# Tuning a minibinder against a UXT homolog

The target was the protein UXT homolog from rosids.

Target sequence: MDNIRQEKVQRYEEFVDKRLKPDLQHAIAQRDKVFEQQKIFADLRKNIENLEKNSVTSLRTMVNLGSEVYLQAEVPNTQHIFVDIGLGFHVEFTWSEALNYIAKREEKIARQIEEYTQLIASIKAQIKLVLEGIREILQLPVGKSSQERIF

Starting binder: SEKEKELRRKLREAKEIYKNIVKQIKEFVKKLKKAGVPEEEAEEIKEKLIKRATSEFKLALKAIIIDYKADQ

The predicted pose of the binder on its target:
């Protein structure tokens, strides 16, 4: 090995160890943070959906039965129907705005995950290319003839 | 009277539902902030949800009072 080859291998090794591997670890750590946000928002969605099933908003199904009867009559007796149907109808709070907000955040999170995944794949490909270049410079015997029989 | 007792019961129930909804909104917003949502964004959705809950509460009070007066 001449000094030029040894110096080139050392620069390639330093580039991998001091730049590409740290960049890869950072990108993975950043994507892991986004995965944690994804889990948090999925749990928030489930909690809100349970609130709508098991709370005042689930009484909207009973109000819908009353509304179906009211639609048949089409008489302005709406005030009595609201009071008679009970507590849940006169509090027509819905979590739809919160669910819409969560959906928008989940979409942004999914895009961030895809972006980091593409970055990670790019850095891995660069590491592979540099390592293959090092192997070529060192003229290492390719264990391919032995390894290719490992089926 | 018995009608007055029923009115007070309905008003208490409406108030308790309103308080519970507001509590749930505040808990949701706290979870948003812990998840890293910017303060301004979290406060915006909080105000929107509370404004809606307050409007529904006021409508419920009006309906309860109208029904009571109709029975007078």
């Amino acid at each position: 090995m001449d000094n030029i080859r040894q110096e080139k291998v050392q620069r390639y090794e330093e580039f991998v160890d001091k730049r590409l591997k740290p960049d890869l670890q950072h990108a993975i750590a950043q994507r892991d943070k986004v995965f944690e946000q994804q889990k948090i928002f999925a749990d928030l969605r489930k909690n809100i959906e349970n609130l709508e099933k098991n709370s005042v908003t689930s009484l909207r199904t009973m109000v819908n039965l009353g509304s179906e009867v009211y639609l048949q009559a089409e008489v302005p007796n709406t005030q009595h129907i609201f009071v008679d149907i009970g507590l849940g109808f006169h509090v027509e709070f819905t979590w739809s705005e919160a669910l819409n907000y969560i959906a928008k955040r989940e979409e942004k999170i999914a895009r961030q995950i895809e972006e980091y995944t593409q970055l990670i794949a790019s850095i891995k490909a660069q590491i592979k290319l540099v390592l293959e270049g090092i192997r070529e410079i060192l003229q290492l015997p390719v264990g391919k003839s032995s390894q290719e029989r490992i089926f | 009277s018995e009608k007055e007792k029923e009115l007070r019961r309905k008003l208490r129930e409406a108030k308790e539902i309103y308080k519970n909804i507001v509590k749930q909104i505040k808990e949701f917003v706290k979870k948003l902030k812990k998840a890293g949502v910017p303060e301004e964004e979290a406060e915006e959705i909080k105000e929107k949800l509370i404004k809606r809950a307050t409007s529904e509460f006021k409508l419920a009070l009006k309906a309860i009072i109208i029904d009571y007066k109709a029975d007078q």

Structures and outcomes alike were computed, not measured, with each effect read from how predicted interfaces compared.

## Around target Y101 and F93

The variant I45L/K48N/L59E ranked higher than the start and became the running best. In helix 2, I45 had made no consistent contact, whereas L45 lay against target Y101. N48 only grazed target E97, where the longer lysine had rested, and position 59 stayed clear of the target. Leucine against an aromatic ring was a plausible gain, but the binder also shifted, and no change was tested alone.

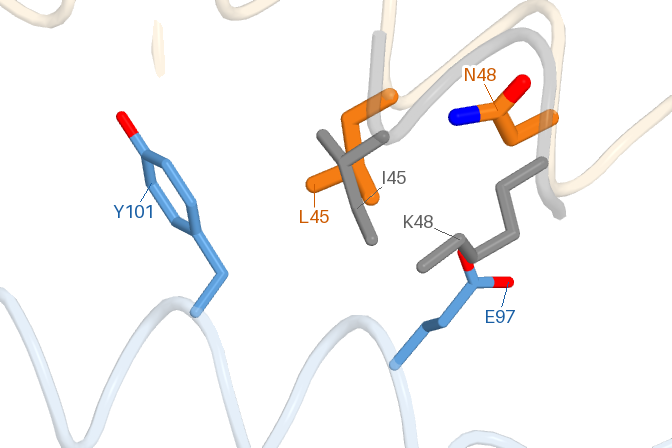
I45L/K48N beside target E97 and Y101, with old side chains gray, new ones orange and target residues blue. In every panel, a dashed line is a polar contact in that particular model; the text counts only contacts that most of the models share.

With R9N/I21L/E41Q, computed binding fell sharply, and the model could not place the binder reliably. R9 had only brushed target D84, but I21 had leaned on target F93, and E41 had hydrogen-bonded to target Y101 and paired with target R105. Glutamine lacks the charge for that salt bridge, one possible cause.

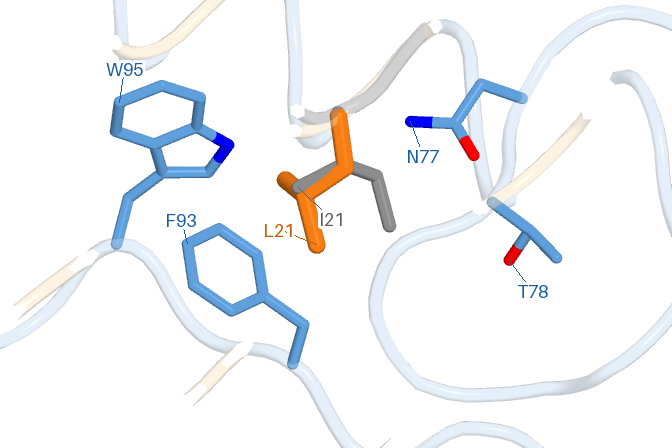
I21L overlaid on the earlier pose, near target F93 and W95.

I17L/A35R was far less likely to bind, by the model, and had no dependable pose. I17 had skimmed target V83. A35, at the end of helix 1, had sat against target F41 with a backbone hydrogen bond to target Q37, a close approach that may have left little room for arginine.

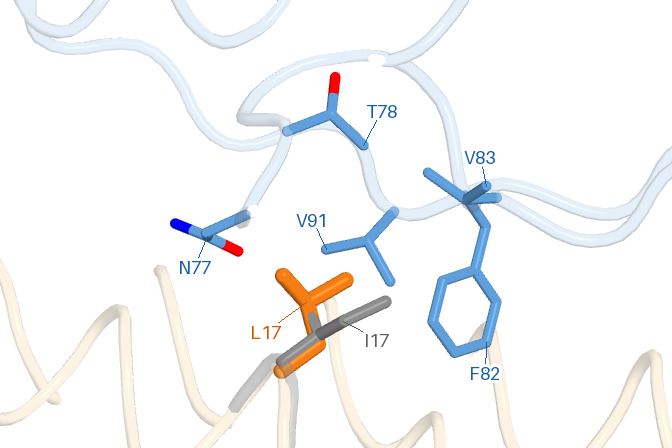
I17L overlaid on the earlier pose, near target F82, V83 and V91.

E41Q/N48M also ranked far lower, its placement uncertain. N48 had had little contact with target E97 to lose, so suspicion fell again on removing the charge opposite target R105, although E41Q never appeared by itself.

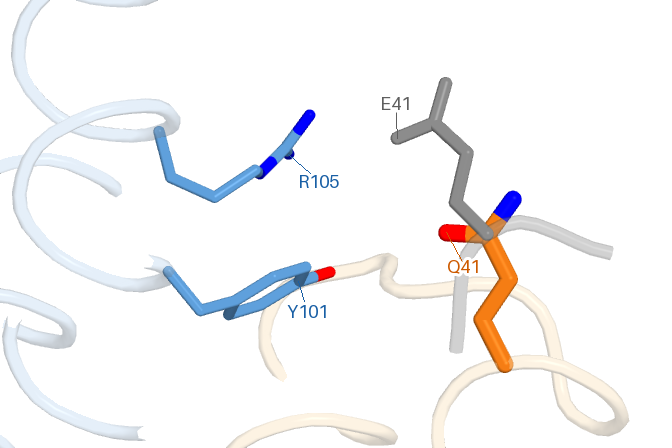
E41Q with target Y101 and R105.

## Helix 1, the loop and neighboring helix 2

I17H/A35L/V37M was predicted to weaken binding greatly, leaving no clear docking. Besides putting a polar ring where I17 had grazed target V83, it enlarged A35 and the loop residue V37, both of which had touched target F41. Crowding at the turn would fit this result and the one with A35R.

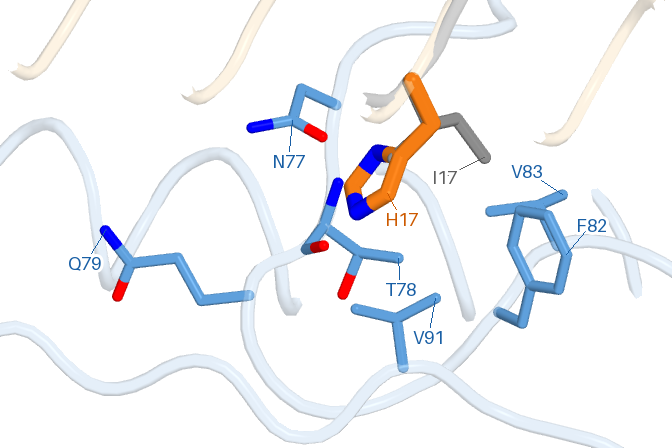
I17H overlaid on the earlier pose, near target F82, V83 and V91.

I21N/L32A heavily underperformed in silico, and the pose became unreliable. I21 had covered target F93 and L32 had met target Y101. A polar amide and a lone methyl group probably offered those rings too little hydrophobic surface.

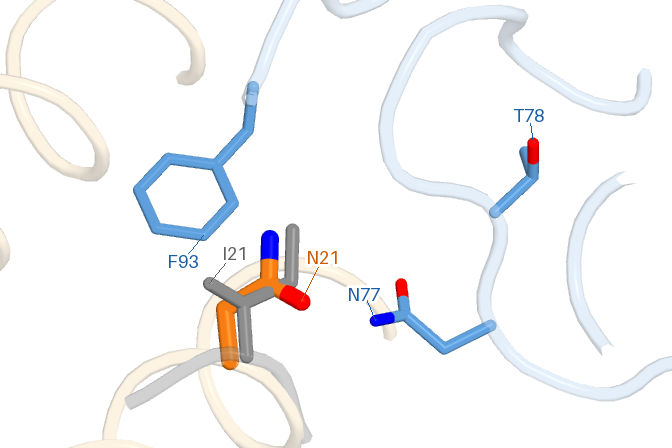
I21N overlaid on the earlier pose, near target N77, T78 and F93.

For I17L/L32K, computed binding dropped steeply, again without a settled pose. Lysine brought a charge to the nonpolar contact between L32 and target Y101. The milder I17L could not be excused, however, since both variants carrying it fared badly.

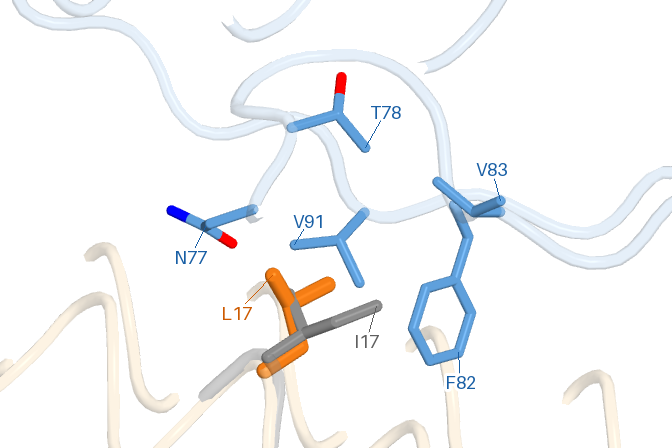
I17L overlaid on the earlier pose, with target F82, V83 and V91 nearby.

L45R/L49Y ranked far below the running best and could not be docked with confidence. L45 had rested on target Y101, while L49 had lightly touched target F93 and E97. Arginine may have been repelled by nearby target R105, and tyrosine may have been too bulky.

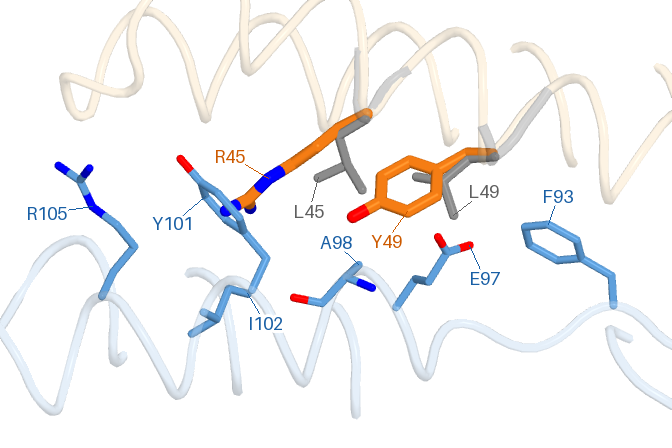
L45R/L49Y overlaid on the earlier pose, among target F93, E97, Y101 and R105.

The model judged F28L/L45K much less likely to bind and gave it no firm position. F28 had nestled among target I48, W95, A98 and I102, a hydrophobic pocket that leucine would presumably fill less well. Lysine, like arginine before it, charged the contact with target Y101.

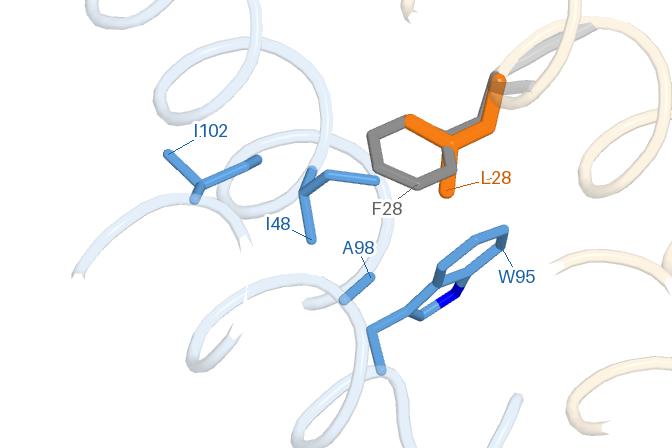
F28L overlaid on the earlier pose, among target I48, W95, A98 and I102.

## The outer ends of the helices

E13L/A14Y/A63L sent computed binding far down, and the placement was doubtful. E13 had just reached target V83, and neither alanine had held a lasting contact, so the old contacts did not explain the loss.

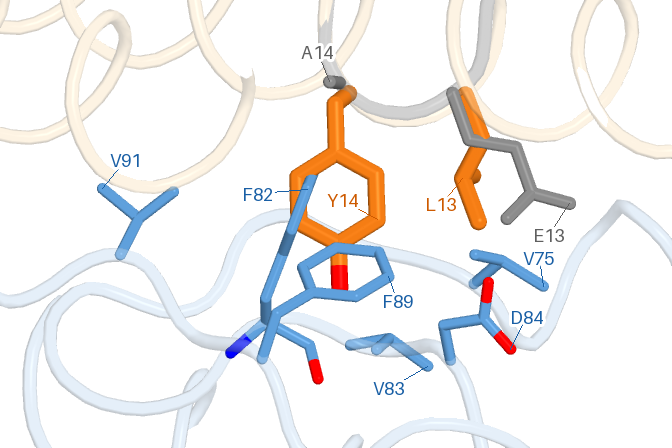
E13L/A14Y overlaid on the earlier pose, near target F82, V83 and F89.

A60E/D67E likewise ranked much lower, with no trustworthy pose. A60 had grazed target H90 and V91, and D67 had lain against target L87. Both side chains grew, and the new charge at position 60 may have suited its partly nonpolar surroundings poorly.

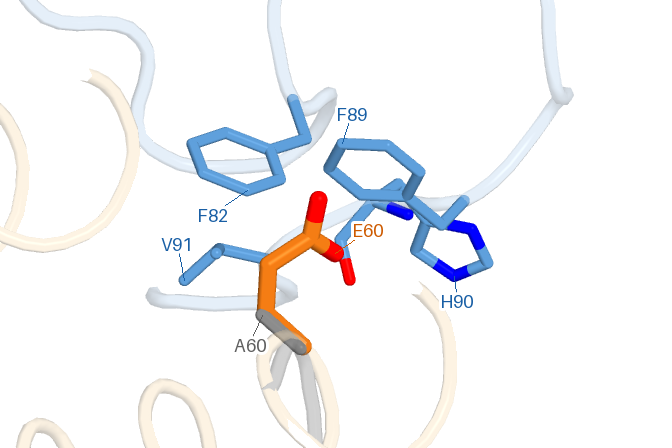
A60E overlaid on the earlier pose, near target F89, H90 and V91.

## The surface around target F93 and L59

R52G/E56Y was predicted to strengthen binding and became the running best. R52 had contacted target F93 and formed a salt bridge with target E97; glycine kept only a faint touch on the ring. E56 had sat against target E92, a like charge, whereas Y56 spread across target L59, E92 and F93 and hydrogen-bonded to the backbone of target R60. The binder shifted, bringing I17 onto target L59 and F28 onto target L44. The tyrosine's mix of aromatic surface and hydrogen bonding may have outweighed the lost salt bridge, though the two changes were not separated.

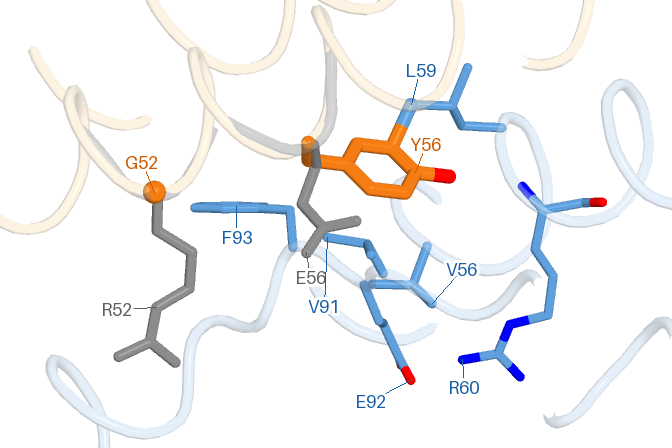
R52G/E56Y near target L59, R60, E92 and F93, with the old binder overlaid on the new pose.

I21T/L32E/L45A was far less likely to bind, by the model, which lost track of the pose. I21 had contacted target F93, L32 target F41 and Y101, and L45 target E97, A98 and Y101. Each change gave up hydrophobic surface, a likely cost, although even leucine at position 21 had been part of a much poorer variant.

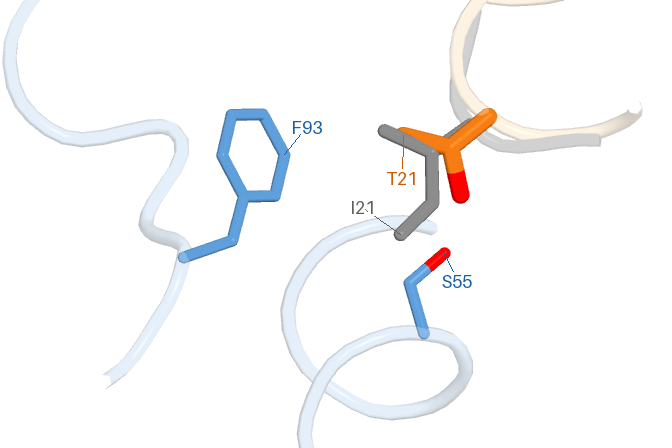
I21T overlaid on the earlier pose, near target S55 and F93.

I25F/E59Y underperformed by a wide margin in silico. F25 kept the contact I25 had made with target W95 but exchanged target F93 for S55. Y59 reached target V63, Y70 and V83, where glutamate had only brushed target V91. As the binder moved, K10 and E13 gained target L65 and I17 slid from target L59 to S58, while Q24 left target W95 and F28 left target L44. The new peripheral contacts apparently did not make up for a disturbed center.

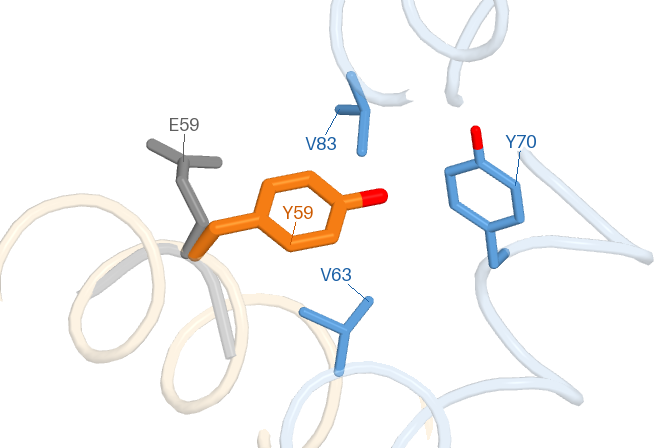
E59Y near target V63, Y70 and V83, with the old binder overlaid on the new pose.

Computed binding went up with A53L/D71S, which became the running best. L53 contacted target F93 as alanine had, presumably covering more of the ring, and S71 gave up a faint contact between D71 and target Y70. The pose shifted again: K10 and E13 settled against target L65, with K10 hydrogen-bonding to its backbone, while I17 lost target L59, L32 lost target Y101 and L49 lost target A98. Neither change could be credited alone.

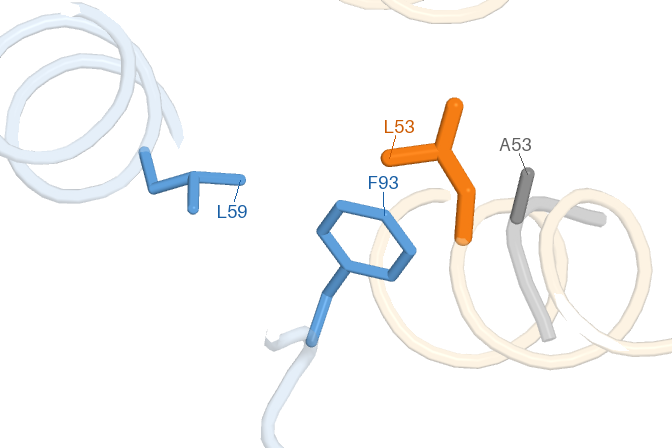
A53L beside target L59 and F93.

## The rim of the interface

Q24M/V37I/A63L ranked far lower, with an unresolved pose. Q24 had lain against target L51 and W95, V37 against target F41 and Y101, and A63 against target G66. Larger side chains at 37 and 63 may have crowded these close approaches, in keeping with the earlier variants containing V37M or A63L.

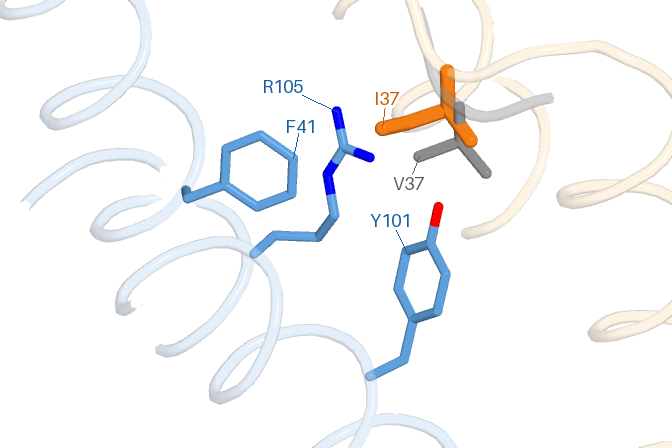
V37I with target F41, Y101 and R105.

E59I/A60E was predicted to weaken binding severely, and its docking was uncertain. E59 had by then rested on target F89 and V91, and A60 on target M62. Isoleucine looked chemically reasonable there, so the larger, charged residue at 60 was the likelier, unproven, cause.

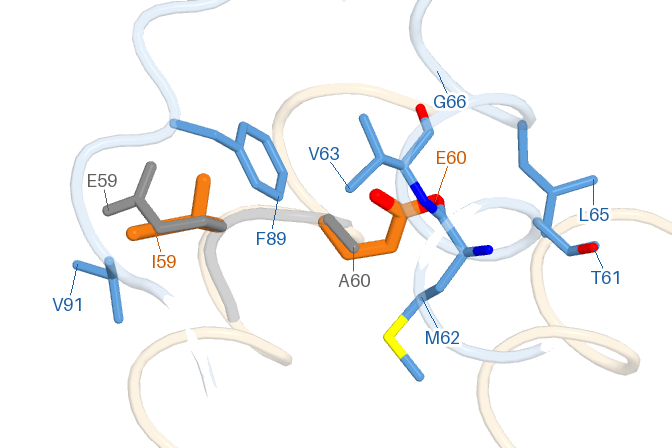
E59I/A60E overlaid on the earlier pose, near target M62, F89 and V91.

## What the target wants

The best design overall carried I45L/K48N/R52G/A53L/E56Y/L59E/D71S. It ranked far higher than the start, with a confidently predicted interface.

Final binder: SEKEKELRRKLREAKEIYKNIVKQIKEFVKKLKKAGVPEEEAEELKENLIKGLTSYFKEALKAIIIDYKASQ

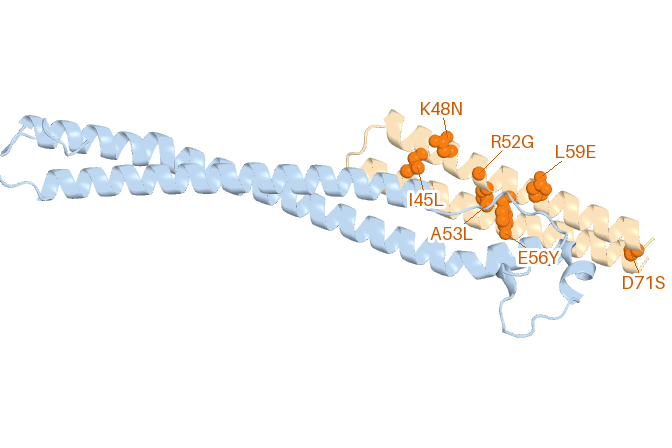
The final complex, with the target pale blue, the binder pale orange and side chains that differ from the start as orange spheres.

The predictions favored a hydrophobic center. The binder's F28 filled the pocket of target L44, I48, A98 and I102; its aliphatic I21, I25, L49 and L53 gathered around target F93 and W95; and its L45 lay on target Y101. They also favored an aromatic able to hydrogen-bond at position 56, where tyrosine lay across target L59, M62 and F93 and bonded to the backbone of target L59.

At the edges, the favored design had an acidic E41 facing target Y101 and R105, a polar N48 bonded to target E97, and a basic K10 reaching target L65 and E68. It kept compact side chains at binder positions 35, 37, 60 and 63.

The predictions argued against enlarging those compact residues, neutralizing E41, shrinking F28, replacing I17 or I21, or putting charged or very small side chains at binder positions 32 and 45. Because every variant combined changes, these preferences remained inferences about the individual positions.